# A nanobody against a MoaD/ThiS family protein

The target was a MoaD/ThiS family protein from a Chloroflexota bacterium: MTVSVRIPRVLRGHTDGQAIVQLQAANMAELLDSLYRDFPSLRESLGGGSEDVLKFTNFFINDTEVVERGGMAAELSDGDTVTILPSMAGGYR

The starting binder was this nanobody: EVQLAESGGGLVEPGGSLRLSCAASGRFRIILGMGWGRQAPGKQRELVATITRGGSTNYVDSVKGRFTISRDNAKNTVYLQMNSLKPEDTAVYYCNAYVINPDDDVALSWGQGTQVTVSS

Computed backbone of the complex, before any changes:
């Protein structure tokens, strides 16, 4: 599955300035792994692996929050867009 | 561009309560989340509370149990109920929103702020 990831401005320093990146993934856990493989410094900013990431970061599959789609196990389809929304309460920089 | 309009600030005694409101208007595709930050004199702005479109909330530790964030999705409005206010809560409170703009860019926007003063 080819998935687009929207990168908010505050995180673009970790993606070489890119606002949108393309990744291959069948679900959110695979997407996170591919994202960290390509952009390792995002791991600290987003709060770690699939077990922990939703404690610190929200994701949207198209317009639907990932927690409404089954969390990090949520399935992805070709042409889906995932938007990253970093937590703002925990010392967001 | 999204426009954020805060209201509800004021002067209150320690232990008192205030309810802040913030309405979003203007040009955007969708609001993914809204929240509140604050800036006390001589300090950097800090995030206070956030709520996502799906209802997920986060709070800074210093306000947990005292502040409650909520939203009315139909009105694009976020609220901050502030109870048990302390002098340390004195600050300008700024509304914020993460939006997807019509050009598909994702950005955080801030309002102009509303003053909250906690003093006896």
């Amino acid at each position: 599955m080819t998935v687009s990831v929207r990168i908010p401005r505050v995180l673009r320093g970790h993606t070489d300035g890119q606002a949108i990146v393309q990744l291959q993934a069948a679900n959110m856990a695979e997407l996170l792994d591919s994202l960290y493989r390509d952009f390792p410094s995002l791991r600290e900013s987003l709060g770690g692996g699939s077990e922990d990431v939703l404690k610190f970061t929200n994701f949207f599959i198209n317009d639907t929050e990932v927690v409404e789609r089954g969390g990090m196990a949520a399935e992805l389809s070709d042409g889906d867009t995932v938007t990253i929304l970093p937590s703002m309460a925990g010392g967001y920089r | 561009e999204v426009q954020l309009a805060e209201s509800g600030g004021g002067l209150v005694e320690p232990g008192g309560s205030l309810r802040l409101s913030c309405a979003a208007s203007g040009r955007f595709r969708i609001i993914l989340g809204m929240g509140w930050g604050r800036q006390a004199p001589g300090k950097q702005r800090e995030l206070v509370a956030t709520i996502t479109r799906g209802g997920s909330t986060n709070y800074v530790d210093s306000v947990k149990g005292r502040f409650t964030i909520s939203r009315d999705n139909a009105k694009n409005t976020v609220y901050l109920q502030m109870n048990s206010l302390k002098p340390e809560d004195t600050a300008v409170y700024y509304c914020n929103a993460y939006v997807i703009n019509p050009d598909d860019d994702v950005a955080l926007s801030w309002g102009q702020g509303t003053q909250v003063t906690v003093s006896s």

The site on the target combined strand residues F60, T83 and R6 with neighboring loops. F60, L85, P86 and M88 offered a hydrophobic surface, flanked by acidic D63 and E65 and by basic R6, R9 and R12. Residue numbers run sequentially along each chain, without an antibody numbering scheme.

Every structure and binding outcome you will meet here was predicted by computer, and none was measured. Each mutant was made from, and compared with, the best design up to that point, which we will call the parent.

## Around CDR2 and CDR3

We began with T to S at position 52 and D to E at position 105, a pair expected to give a weaker binder. In CDR2, T52 had rested against the target's E65 and hydrogen-bonded to it. S52 bonded to E68 instead, the pose shifted, and the binder's S56 also let go of E65. In CDR3, E105 kept the salt bridges to the target's R9 and R12. The disturbance around E65 seemed the likelier cause, but neither mutation was tested alone.

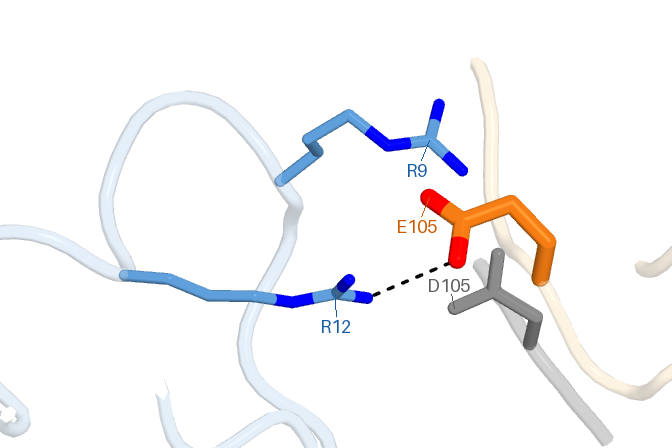
D to E at binder position 105 near target R9 and R12, with the old side chain gray, the new one orange and target residues blue. Each close-up shows one of several predicted models, with close polar atoms joined by dashes; some don't hold up in repeat predictions, and the text doesn't count them.

Next came L to I at position 108, in CDR3, with a large predicted loss. L108 had only grazed the target's M88, yet the mutant could not be placed reliably on the target. So faint a contact did not explain so big an effect.

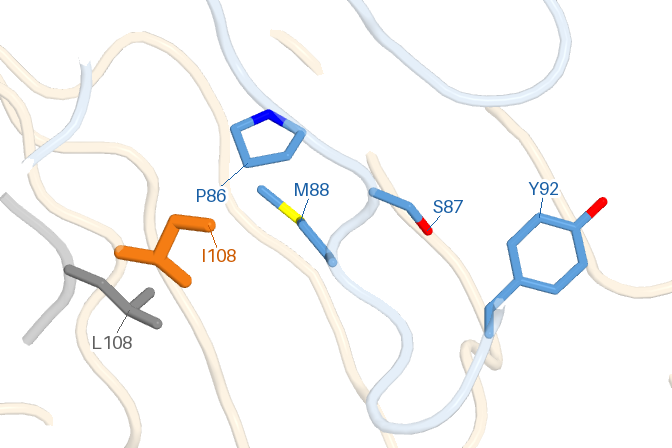
L to I at binder position 108, with target P86, S87, M88 and Y92.

Y to Q at position 59 left predicted binding about where it was. Neither side chain at this CDR2 position stayed in touch with the target, so there was probably little at stake. We kept the starting design.

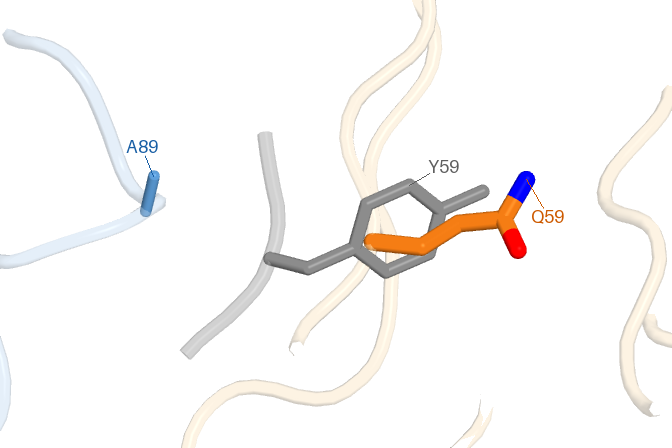
Y to Q at binder position 59, with target A89.

## The hydrophobic surface and its borders

Combining L to N at position 32 with Y to R at position 98 was expected to make a much weaker binder. L32, in CDR1, had lain against the target's F60, T83 and L85, while Y98, in CDR3, covered L85, P86 and M88. The mutant had no dependable binding geometry. Polar and charged groups are costly to bury against such a surface, so either mutation could have been responsible.

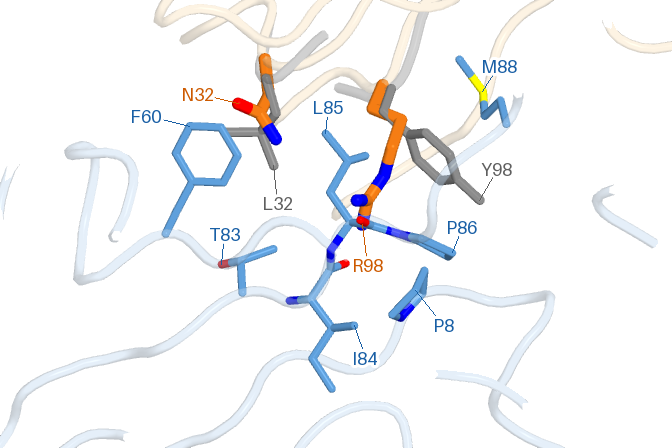
L to N at binder position 32 and Y to R at position 98, laid onto the parent's pose, with target F60, T83, L85, P86 and M88 among the residues drawn.

I to F at position 30, together with Y to R at position 98, also brought a large predicted loss. I30, in CDR1, had leaned on the target's D63, and the mutant's placement was again uncertain. The shared arginine made position 98 a suspect, although the bulkier F30 could not be ruled out.

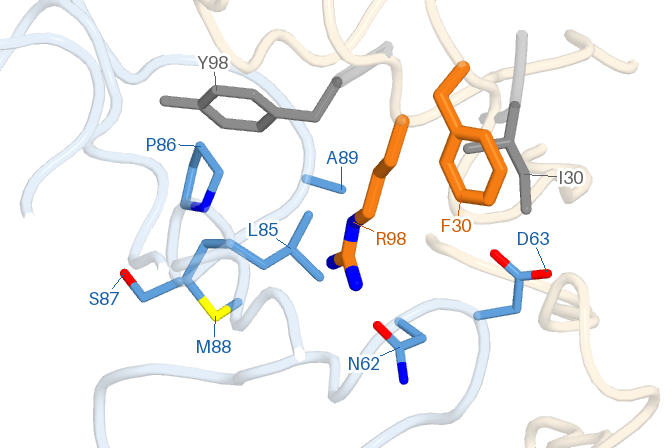
I to F at binder position 30 and Y to R at position 98, with target D63, L85, P86 and M88 among the residues drawn.

With L to M at position 32 and G to N at position 33, we were expected to have a far weaker binder. G33 had made no lasting contact, and the mutant found no convincing pose. Methionine might have fitted the target's F60 and L85 less well than leucine, or asparagine might have put an amide too near the hydrophobic surface.

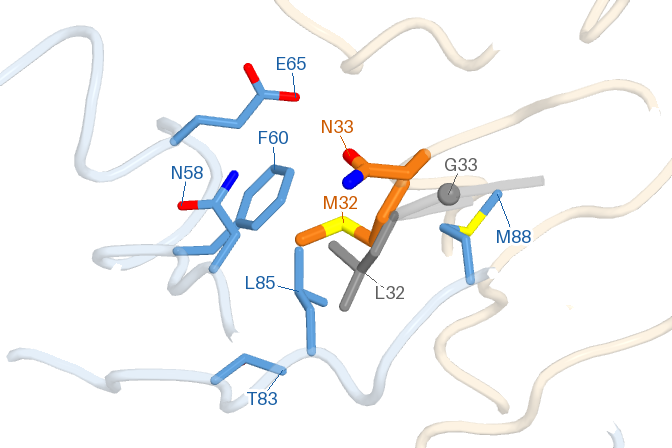
L to M at binder position 32 and G to N at position 33, with target F60, T83, L85 and M88 among the residues drawn.

S to T at position 56 and I to V at position 100 produced no appreciable predicted change. Threonine kept a hydroxyl in CDR2, and with it the hydrogen bond to the target's E65. In CDR3, the shorter V100 only brushed the target's R6, where I100 had sat against it, so close contact there looked dispensable.

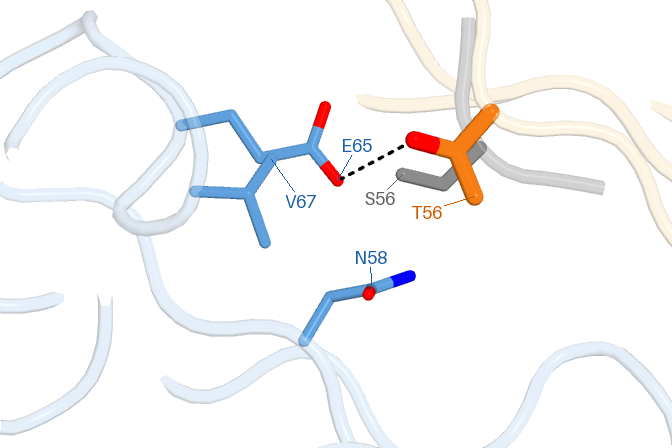
S to T at binder position 56, with target N58, E65 and V67.

Then came L to I at position 32 on its own, and the predicted loss was large. The leucine's seat on the target's F60, T83 and L85 gave way to an unresolved pose. Isoleucine is just as greasy but branches closer to the backbone, which suggested that shape mattered here as well as hydrophobicity. The starting design was still the parent.

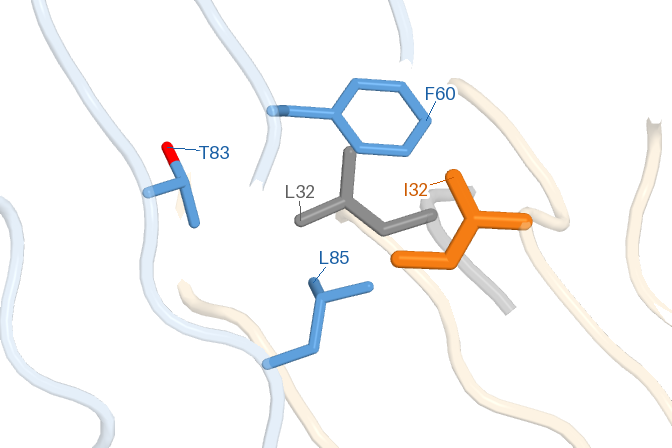
L to I at binder position 32, with target F60, T83 and L85.

## The polar flanks and CDR3

V to D at position 106 was expected to give a stronger binder. The valine in CDR3 had nestled against the target's R6, P8 and T83. The aspartate instead formed a salt bridge with R12 and a hydrogen bond involving the backbone with R9. Elsewhere, the binder's R29 gained a salt bridge to the target's D63, while Y98 lost touch with M88. An acid plausibly suited this arginine-rich edge better than a hydrophobic group did, and this mutant became the parent.

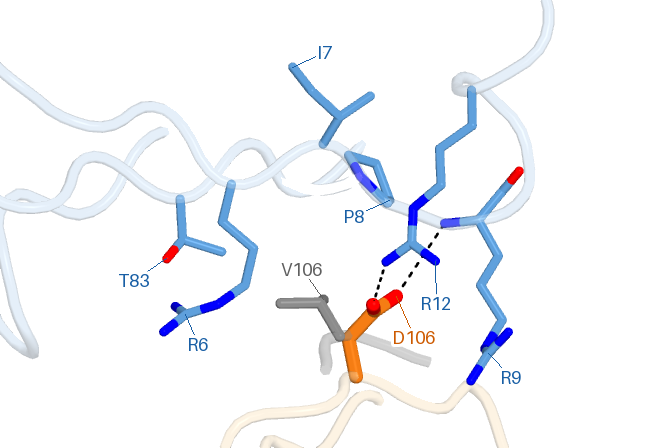
V to D at binder position 106, with target R6, P8, R9 and R12 among the residues drawn.

For S to N at position 56, the prediction was a loss. The serine had hydrogen-bonded to the target's E65, whereas the asparagine turned to N58, and the binder's R53 came away from the target's F60. Remember that threonine had kept the E65 bond. A short hydroxyl side chain seemed to be the better match for that carboxylate.

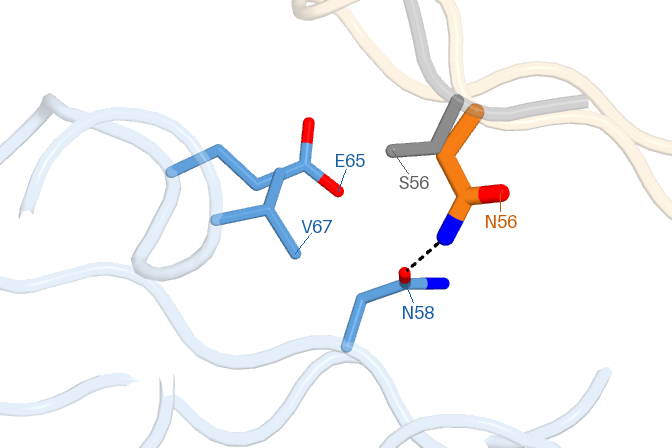
S to N at binder position 56, with target N58, E65 and V67.

We then returned to L to I at position 108, which on this parent gave a predicted gain. Where leucine had skimmed the target's M88, isoleucine settled against P86 and Y92, and the binder's L32 firmed up its contact with L85. Notice that the same mutation had brought a large predicted loss before D106 was present. Perhaps the aspartate had repositioned CDR3 so that isoleucine could fit. We carried both mutations forward.

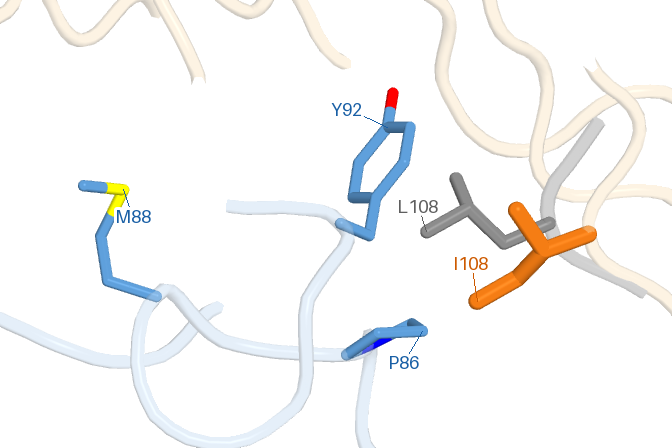
L to I at binder position 108, with target P86, M88 and Y92.

The mutant with N to I at position 96 was expected to be a weaker binder. In this comparison neither residue, at the base of CDR3, held a persistent contact with the target, but the binder's L32 slipped off the target's L85. The effect may have been indirect, and the contacts did not reveal how it arose.

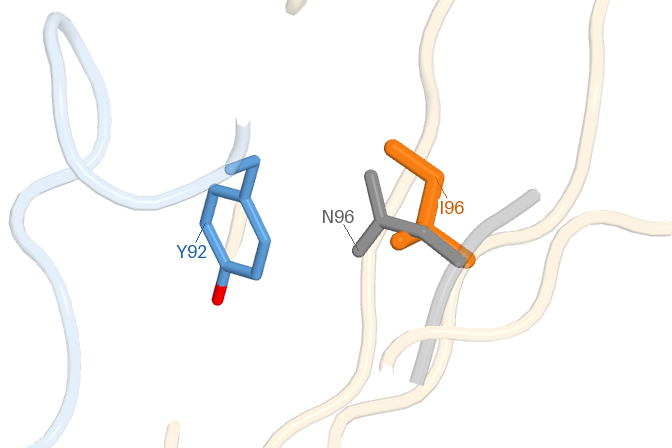
N to I at binder position 96, with target Y92.

## CDR1

L to W at position 32 led to a predicted loss. Tryptophan still reached the target's F60, T83 and L85, but the binder's R29 and I30 both lost hold of D63. The large ring may have pushed that stretch of CDR1 out of place. No replacement tried at position 32 had matched leucine.

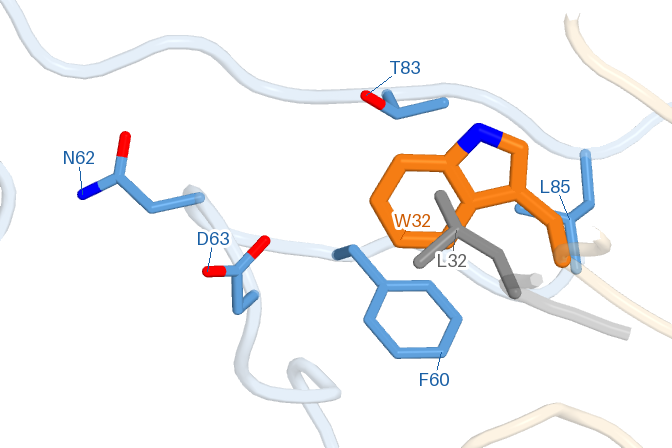
L to W at binder position 32, with target F60, N62, D63, T83 and L85.

R to F at position 29 was expected to yield a much weaker binder. The arginine had sat near the target's like-charged R6, but it had also formed a salt bridge with D63. Phenylalanine found no stable partner, and neighboring I30 left D63 too. The salt bridge apparently outweighed any repulsion and may have held the loop in position.

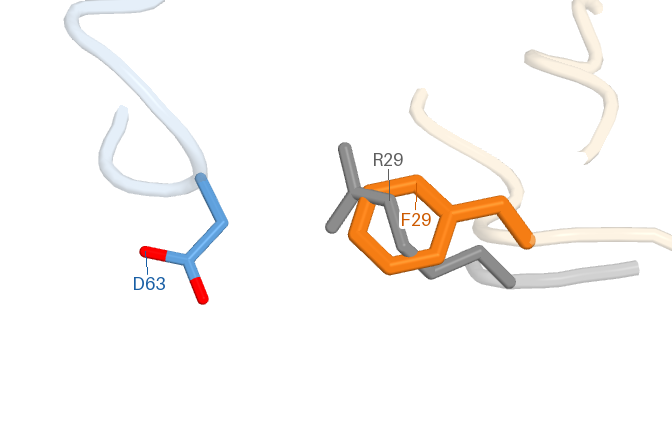
R to F at binder position 29, with target D63.

G to L at position 33, paired with V to A at position 99, was expected to give a stronger binder. Glycine had offered no side chain, whereas L33 reached the target's L85 and M88, and the binder's I108 picked up M88 as well. Position 99, in CDR3, stayed clear of the target before and after. Fuller coverage of the hydrophobic surface was a reasonable explanation, although A99 could have helped by shaping its loop. The double mutant became the parent.

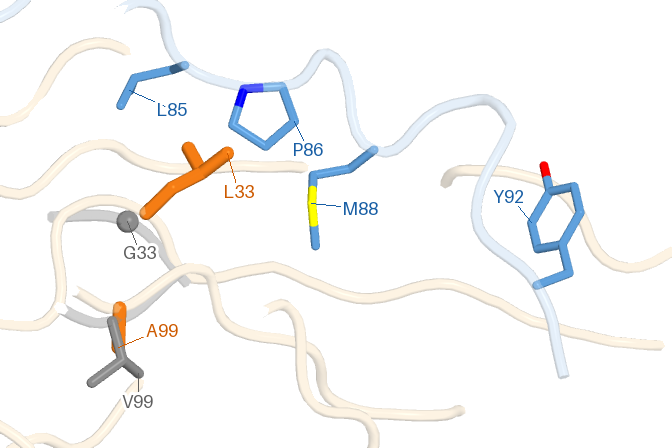
G to L at binder position 33 and V to A at position 99, with target L85, P86, M88 and Y92.

## CDR2

T to D at position 50 came out about level with the parent in predicted binding. Threonine had lain against the target's M88, and aspartate made only glancing contact. With L33 and I108 also on that methionine, the threonine may have been contributing little. We did not keep the mutation.

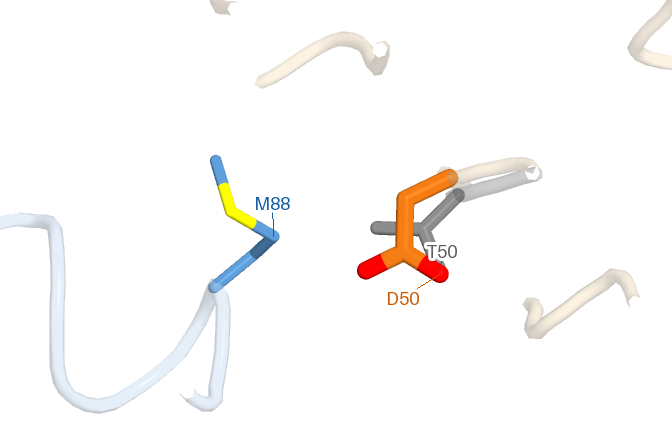
T to D at binder position 50, with target M88.

G to N at position 55 made essentially no predicted difference. Both residues were only just within reach of the target's E65, so the amide apparently found nothing useful to do. The binder's I108 lost its contact with M88 at no evident cost, and the parent stayed.

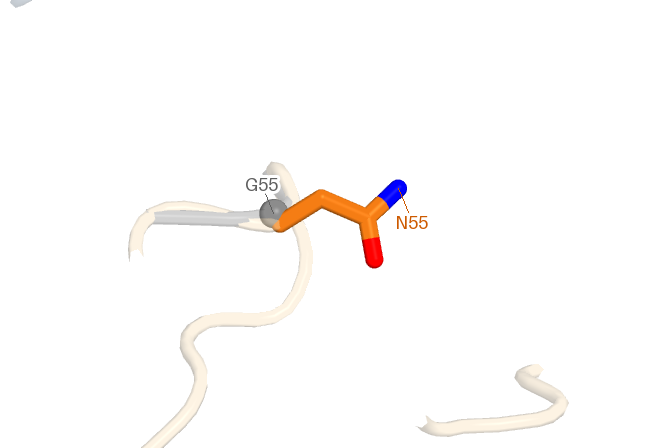
G to N at binder position 55, with no target residue close enough to be drawn.

## The interface as a whole

The best design carried G to L at position 33, V to A at position 99, V to D at position 106 and L to I at position 108. Its interface was modelled with confidence, and it was expected to be a far stronger binder than the starting nanobody.

Its sequence was: EVQLAESGGGLVEPGGSLRLSCAASGRFRIILLMGWGRQAPGKQRELVATITRGGSTNYVDSVKGRFTISRDNAKNTVYLQMNSLKPEDTAVYYCNAYAINPDDDDAISWGQGTQVTVSS

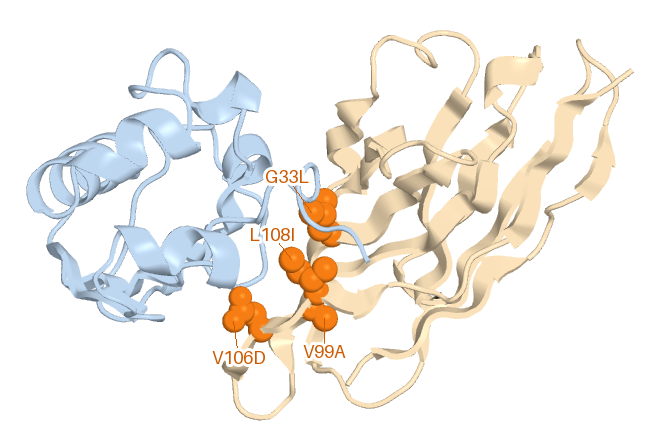
The whole final complex, with the target pale blue, the binder pale orange and side chains that differ from the start as orange spheres.

So what did this target want? The predictions favored well-shaped hydrophobic side chains over its F60, T83, L85, P86 and M88. In the binder, that meant leucine at 32, tyrosine at 98, leucine at 33 (tested only alongside A99), and isoleucine at 108 once D106 was present. The framework's W110 extended the contact over the target's G91, Y92 and R93, although it was never varied.

Around that center, the predictions favored matching polar partners. Acids at binder positions 104 and 106 met the target's R6 and R12, arginine at 29 met D63, and small hydroxyl side chains at 52 and 56 met E65. They argued against reshaping L32, removing the charge at 29, putting asparagine at 56 or putting isoleucine at 96. Arginine at 98 also looked risky, though it was only tried in pairs. And as position 108 showed, a side chain's predicted worth could depend on what its neighbors in the loop were.